The chemical problem at this site was how to cover an exposed, greasy patch of β-strands while also satisfying the polar groups around it: lysine and arginine side chains, open backbone edges and the tail of the chain. The target was small nuclear ribonucleoprotein Sm D2 from Taphrinomycotina, a core spliceosomal protein, and the binder was an antibody Fv. None of these binders was made or assayed, so every structure and binding effect here is a prediction.

Target sequence: MADLVNKPKGELTEAELARLEEYEFSSGPLSVLQQAVKNHDQVLINCRNNKKLLARVKAFDRHSNMVLENVKEMWTERRKTSSGKKGKPINRDRFISKMFLRGDGVVLVVRIPS

Starting Fv: VH: EVQLQQSGPELEKPGASVKISCMASGYDFTNYLMNWVKQSNGKSLEWIGNILPDIDLIRYNQKFKDKATLTVDKSSSTAYMQLKSLTSEDSAVYYCARRELERNPPSNPEYWGQGTSVTVSS VL: DIVMTQSPATLSVTPGDRVSLSCRASQSIDNNLHWYQQKSHESPRLLIKYTLNSGIPSRFSGSGSGSDFTLSINSVEPEDVGVYYCQNPKVLPTTFGSGTKLEIK

Co-folded model of the target and the binder:
Amino acid sequence: MADLVNKPKGELTEAELARLEEYEFSSGPLSVLQQAVKNHDQVLINCRNNKKLLARVKAFDRHSNMVLENVKEMWTERRKTSSGKKGKPINRDRFISKMFLRGDGVVLVVRIPS
Amino acid sequence: EVQLQQSGPELEKPGASVKISCMASGYDFTNYLMNWVKQSNGKSLEWIGNILPDIDLIRYNQKFKDKATLTVDKSSSTAYMQLKSLTSEDSAVYYCARRELERNPPSNPEYWGQGTSVTVSS
Amino acid sequence: DIVMTQSPATLSVTPGDRVSLSCRASQSIDNNLHWYQQKSHESPRLLIKYTLNSGIPSRFSGSGSGSDFTLSINSVEPEDVGVYYCQNPKVLPTTFGSGTKLEIK
């Protein structure tokens, strides 16, 4: 496996590319998502728009683009009072039955283990 | 350094309630699961439930759903477990344990409190 | 609930022995198994987490998949005395085995 990781991808056979991809998904940085799909675990996703998603991952790719199901989208709002001071934070959420999430909007993905 | 400091031993009568605390230090309290585990007779281990303070996600073992209540105080980084309607079967050592969320890349550390002995006299 | 069955209940050994502790799940948990060590008057300690052995002596190793798992100690030392628990971490409620007590003769 180390030899395949160090070769340019243009020099790999189709079989070698398949083995490299399996390695990247099973033991590389994307293993969190692969385990979440395999085990049907919920994940918590911090997004760049300061929203958090509690969801199950139906599918993903190597760029962290994701198809999510049963999504609880969560965020915190602060409203200014009539005096201009920040009010107390208000936690909001909404349910999204299915959504696509672009990988470039992802800051952090954690798997919530059983 | 990560530490979980639990409250001291409890001696209670049947029918009473007890609230065990687990004060966390050395890490960001809100971003990790806090688990609670019961150990009976110094050997049987049973998972009670967990709580993720960041989003108030609480999961219970169905066996303990009507016995235990899990809460947190984020400002003091303290997790609590309340046991109600105590019986002699609730006599045990109770542990809090921090379980890391699975991340990218993976991390493995798991930390346990020292345990809290609860004794229910007849 | 997934029942975790450990054997033997007690294992008496001499330092230097190679030993194996067995754990069987009532249904497949793939390779999702944790091993804990608990010494007298201490909290449990995570020893092995499915594919990673972090911060533990190299003499400990875990093997198995599906429903049958083994913790191996290739040369028992006196400080290894204690109770060893397996755990199903995969499906809620997470469950523990009844434990194997390791003793030195």

Binder residues are marked HC (heavy chain) or LC (light chain), and unmarked residues belong to the target. Numbering runs sequentially along each chain, with no antibody scheme applied.

In the starting model, CDR-H2 laid HC Ile55 against Leu44, Leu54 and Met74, while HC Asp54 paired with Lys52. CDR-H3 ran along the last strand, with HC Leu101 on Val110 and Ile112 and HC Glu102 bonded backbone to backbone with Arg111. HC Leu33 rested on Pro113, and CDR-L3 met Ser114, the last residue of the sequence shown. Each mutant was built on the best design so far, which I'll call the baseline, and compared with it.

The first mutant, LC P89T, came out as probably a much better binder. This CDR-L3 position only grazed Ser114, whether it held proline or threonine. The new contacts were elsewhere: HC Leu33 reached Ile112, LC Asp30 settled against Lys38, and LC Asn32 hydrogen-bonded to Asn39. Proline restricts the backbone and lacks an amide hydrogen, so removing it may have let the loop relax and the Fv seat more closely. This became the baseline.

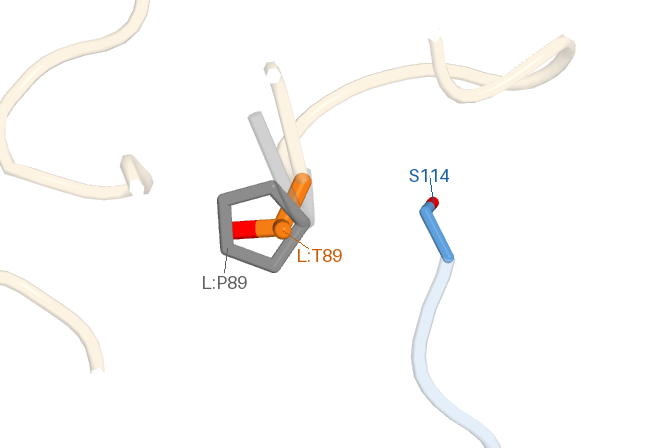
LC P89T beside Ser114, with the old side chain in gray, the new one in orange and the target in blue. Only one of the repeated predictions is pictured each time, with dashes for its possible hydrogen bonds; the text counts only contacts that most of the models share.

What HC I55Y with HC L101M did to predicted binding was weaken it severely. HC Ile55 had covered Leu44, Leu54 and Met74, and HC Leu101 had covered Val110 and Ile112, but the mutant could not be placed reliably on the target. Both swaps replaced compact, branched side chains on hydrophobic strand surfaces. The tyrosine may have been too bulky or the methionine too flexible, and the pair could not tell me which.

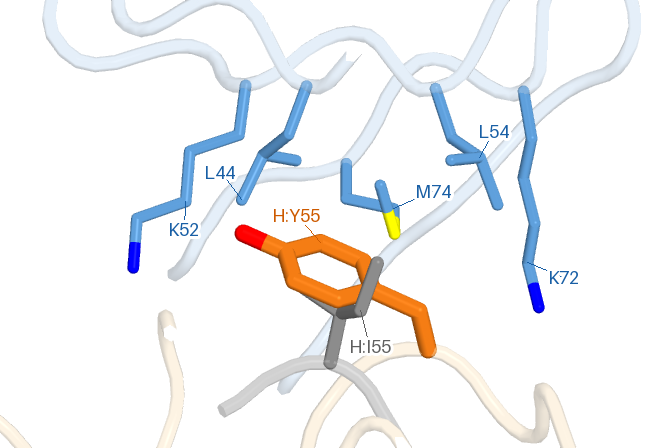
HC I55Y with Leu44, Lys52, Leu54, Lys72 and Met74.

Compared with the baseline, the binder carrying HC N104Y and LC V91N showed a gain in predicted affinity. HC Asn104 had hydrogen-bonded to the backbone of Gly28, whereas the tyrosine lay against Gly28 and Pro29. Glycine and proline offer a reasonable surface for an aromatic ring, which may have helped. LC position 91 just brushed Ser114 before and after, and HC Arg99 lost a hydrogen bond to the Ser114 backbone. Neither swap was tried alone, and both went into the new baseline.

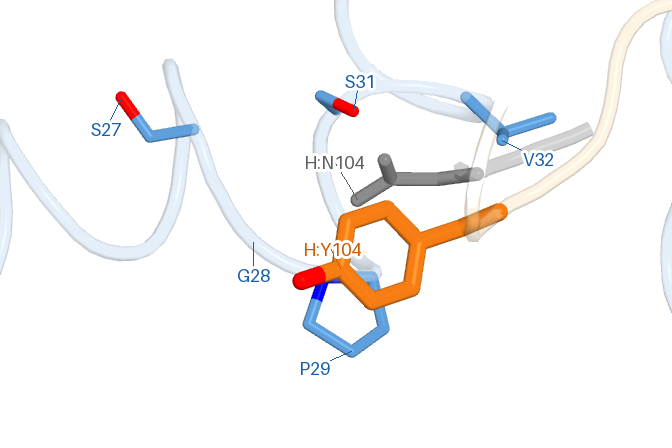
HC N104Y with Ser27, Gly28, Pro29, Ser31 and Val32.

Together, HC L33M, D54L and I55W left the Fv a far weaker binder in the prediction. No dependable complex emerged. The original residues had supplied packing on Ile112 and Pro113, the salt bridge to Lys52, and the cover over Leu44, Leu54 and Met74, respectively. Leucine cannot pair with a lysine's charge, and tryptophan is much larger than isoleucine, so there was more than one plausible cause.

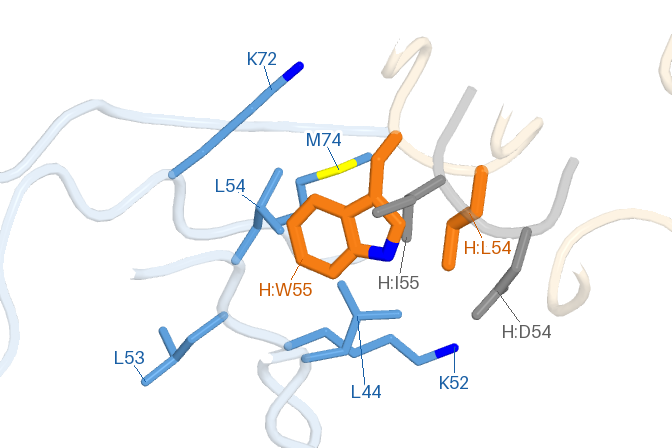
HC I55W and D54L with Leu44, Lys52, Leu53, Leu54, Lys72 and Met74.

The mutant with HC R59Q, E102M and Y104E was classed as strongly affinity-reducing in the modelling. HC Arg59 had donated a hydrogen bond to the Pro113 backbone, HC Glu102 had paired with the Arg111 backbone and packed on Arg111 and Pro113, and HC Tyr104 had covered Gly28 and Pro29. The mutant's position was too uncertain to read new contacts from. Shortening the donor, removing an acid beside Arg111 or putting a charge by the glycine and proline could each have contributed.

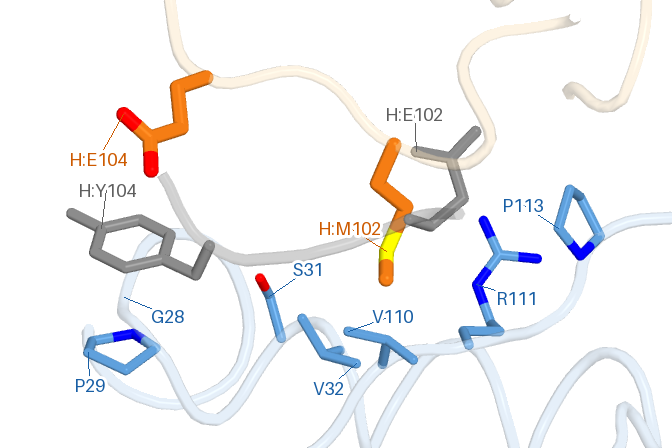
HC E102M and Y104E superimposed on the earlier design's pose, with Gly28, Pro29, Ser31, Val32, Val110, Arg111 and Pro113.

HC R99Q, evaluated alone, was predicted to bind about as strongly as the baseline. Arginine and glutamine both packed on Pro113, which suggested that this contact relied on the side chain's methylene stem more than on its charge. The baseline kept its arginine.

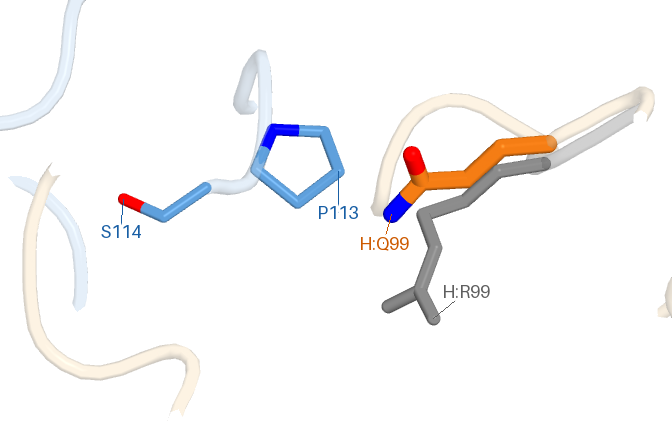
HC R99Q with Pro113 and Ser114.

Combining HC R99Q with HC Y104N and LC T89R gave what was probably a better binder. HC Gln99 stayed on Pro113 and now also hydrogen-bonded to the Ser114 backbone. LC Arg89 bonded to that backbone too, where the threonine had only packed against the residue. Back at asparagine, HC position 104 traded ring packing for hydrogen bonds to Ser31 and the backbones of Ser27 and Gly28. LC Asn32 lost its bond to Asn39.

Amide and guanidinium groups are good donors for exposed backbone oxygens, so a better polar fit was a plausible explanation. HC R99Q had been neutral alone, which pointed to the other swaps or to the combination. All three were carried into the baseline.

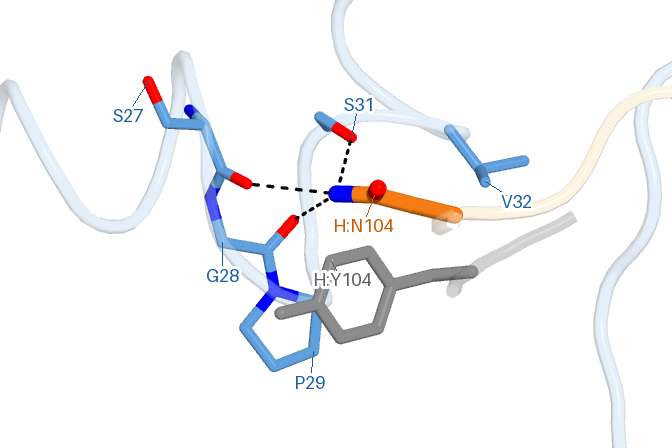
HC Y104N with Ser27, Gly28, Pro29, Ser31 and Val32.

What HC L101V did to predicted binding was leave it about as it was. The valine kept Val110 and touched Pro113 in place of Ile112. HC Glu102 gained a salt bridge to Arg111 but came off Pro113, while the bonds from HC Asn104 to Ser31 and from the LC Lys90 backbone to Ser114 disappeared. A smaller branched hydrophobe was apparently tolerated, with no net benefit, and leucine stayed.

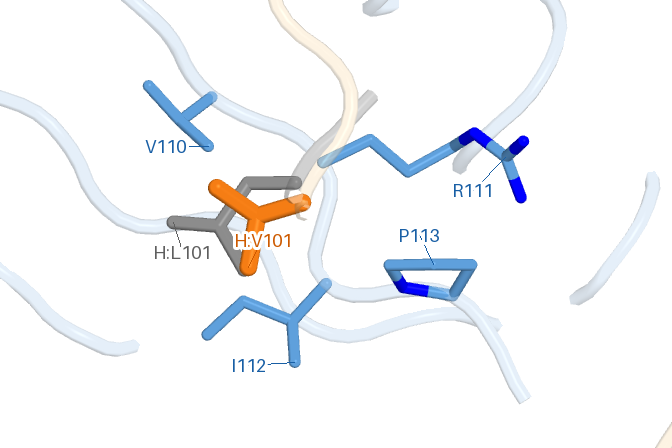
HC L101V with Val110, Arg111, Ile112 and Pro113.

Relative to the baseline, HC L33G showed a large loss of predicted affinity. The leucine had packed against Ile112 and Pro113, and with glycine there the model found no convincing way to dock the Fv. As a single swap, this tied the loss to one position. It probably removed an important hydrophobic support, although glycine may also have loosened CDR-H1.

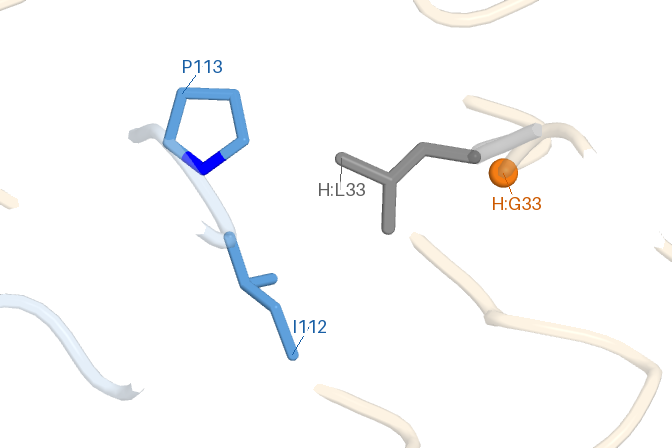
HC L33G superimposed on the earlier design's pose, with Ile112 and Pro113.

HC R59Y, HC L101K and LC R89E together left a much weaker binder by prediction. No trustworthy pose remained. The two arginines had donated hydrogen bonds to the backbones of Pro113 and Ser114, a job that glutamate cannot do and that tyrosine would do with different geometry. The lysine also put a charge where leucine had lain on Val110 and Ile112. Any of these might have been enough.

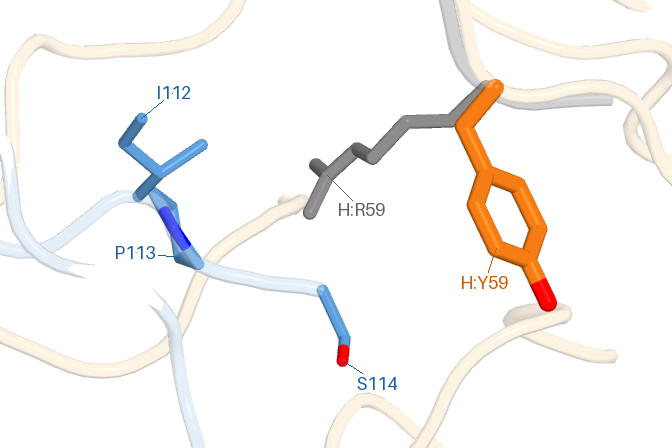
HC R59Y superimposed on the earlier design's pose, with Ile112, Pro113 and Ser114.

The LC R89H mutant was classed as affinity-reducing in the prediction. Histidine still hydrogen-bonded to the Ser114 backbone, and the visible loss was the bond from HC Asn104 to Ser31. That bond had also vanished in the neutral HC L101V mutant, so the contacts did not really explain the drop. Arginine's reach and positive charge may have suited the chain end better. It stayed in the baseline.

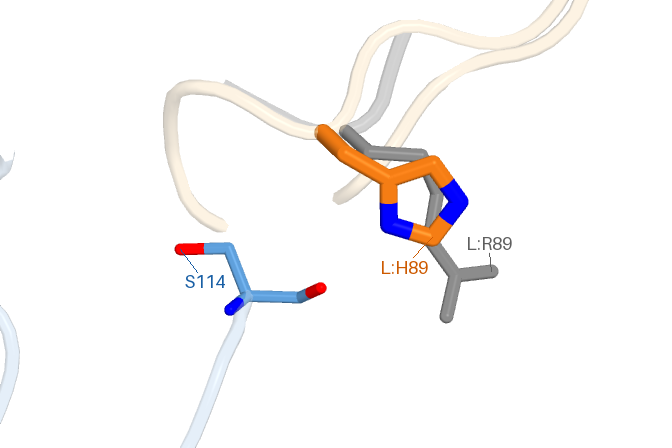
LC R89H beside Ser114.

HC L33N with LC L92V was predicted to bind far more weakly than the baseline. The asparagine made no stable contact where leucine had covered Ile112 and Pro113, and LC Val92 replaced packing on Ser114 with a backbone-to-backbone hydrogen bond. The pose shifted, pulling HC Ile55 and HC Leu57 off Leu54 and breaking the bond from HC Gln99 to Ser114.

New contacts from HC Asp54 to Lys52, HC Glu102 to Arg111 and HC Arg103 to Leu108 did not compensate. Given the glycine result, I suspected the loss of HC Leu33, though the LC swap could have played a part.

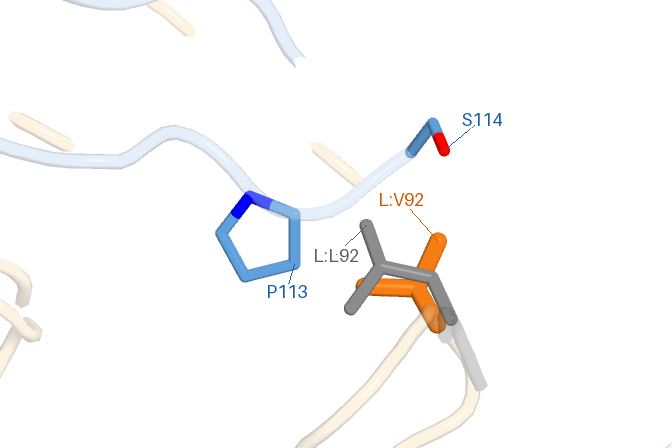
LC L92V with Pro113 and Ser114, the old binder superimposed on the new pose.

HC L101E with LC R89N came out as probably a much worse binder. Its placement was unreliable, so only the old contacts offered clues. A carboxylate over Val110 and Ile112 would be costly to strip of water, and asparagine lacked the length and charge of the arginine that had reached Ser114.

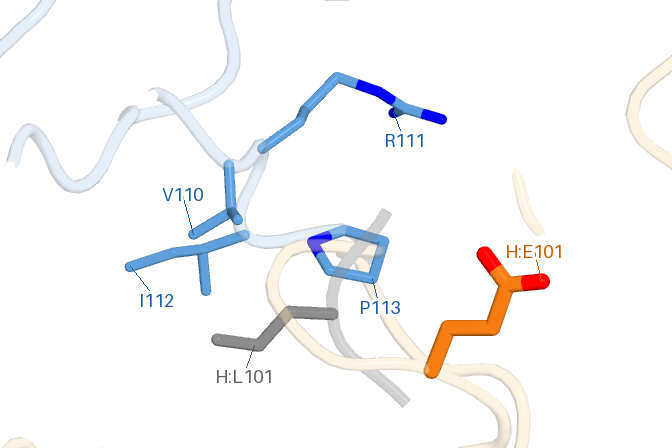
HC L101E superimposed on the earlier design's pose, with Val110, Arg111, Ile112 and Pro113.

What HC L101Y with LC D30E did to predicted binding was weaken it sharply. The tyrosine kept Val110 but lost Ile112, and neighbouring HC Glu102 gave up its backbone pairing with Arg111 while gaining a salt bridge to it. LC position 30 stayed peripheral, with aspartate skimming Lys38 and glutamate skimming Lys38 and Asn39. Valine had also lost Ile112 without penalty, so the broken backbone pairing was the likelier explanation, perhaps because the ring pushed CDR-H3 away from the strand.

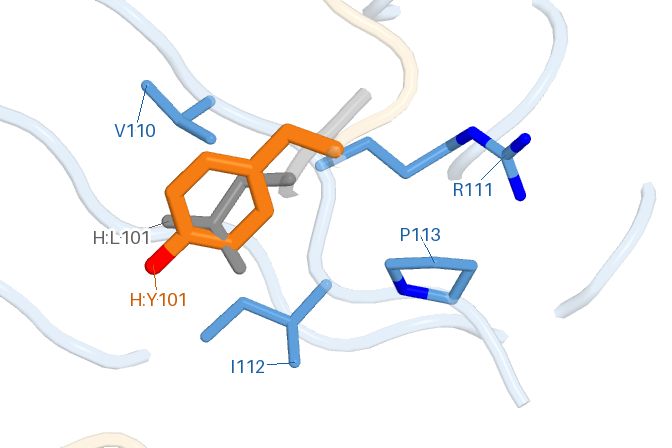
HC L101Y with Val110, Arg111, Ile112 and Pro113.

The best design overall was therefore the baseline reached with HC R99Q, HC Y104N and LC T89R. Its net changes from the start were HC R99Q, LC P89R and LC V91N, since HC position 104 had returned to asparagine. It was predicted to bind far better than the starting Fv, with moderate confidence in the modelled interface.

Final Fv: VH: EVQLQQSGPELEKPGASVKISCMASGYDFTNYLMNWVKQSNGKSLEWIGNILPDIDLIRYNQKFKDKATLTVDKSSSTAYMQLKSLTSEDSAVYYCARQELERNPPSNPEYWGQGTSVTVSS VL: DIVMTQSPATLSVTPGDRVSLSCRASQSIDNNLHWYQQKSHESPRLLIKYTLNSGIPSRFSGSGSGSDFTLSINSVEPEDVGVYYCQNRKNLPTTFGSGTKLEIK

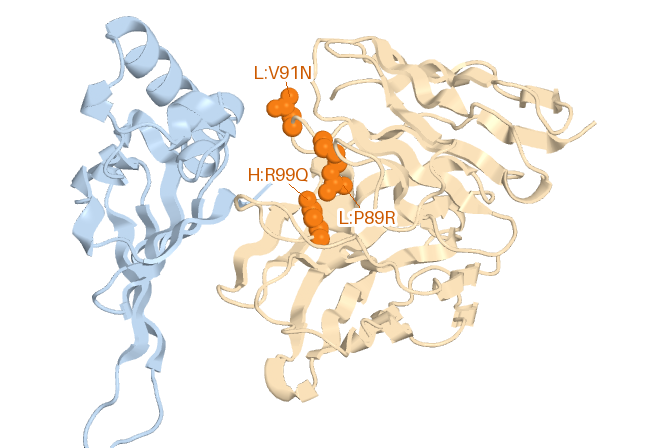
The whole final complex, with the target in pale blue, the binder in pale orange and the side chains that differ from the start as orange spheres.

For this target, the predictions favored compact aliphatic side chains on the hydrophobic strands: leucine at HC 33 against Ile112 and Pro113, leucine or valine at HC 101 on Val110, and isoleucine at HC 55 over Leu44, Leu54 and Met74. The best design also kept HC Asp54 opposite Lys52 and the HC Glu102 backbone paired with Arg111. Around that core it used hydrogen-bond donors: HC Arg59 at Pro113, LC Arg89 and HC Gln99 at Ser114, and HC Asn104 by Ser27 to Ser31. Arginine was preferred to histidine at LC 89, while HC 99 and HC 104 each accommodated more than one residue.

The predictions argued against stripping the hydrophobic side chain from HC 33, putting charges or aromatic rings at HC 101, and putting large rings at HC 55, although the last two warnings rested on combined swaps. They also gave no reason to chase a salt bridge to Arg111, especially at the cost of the backbone pairing beside it.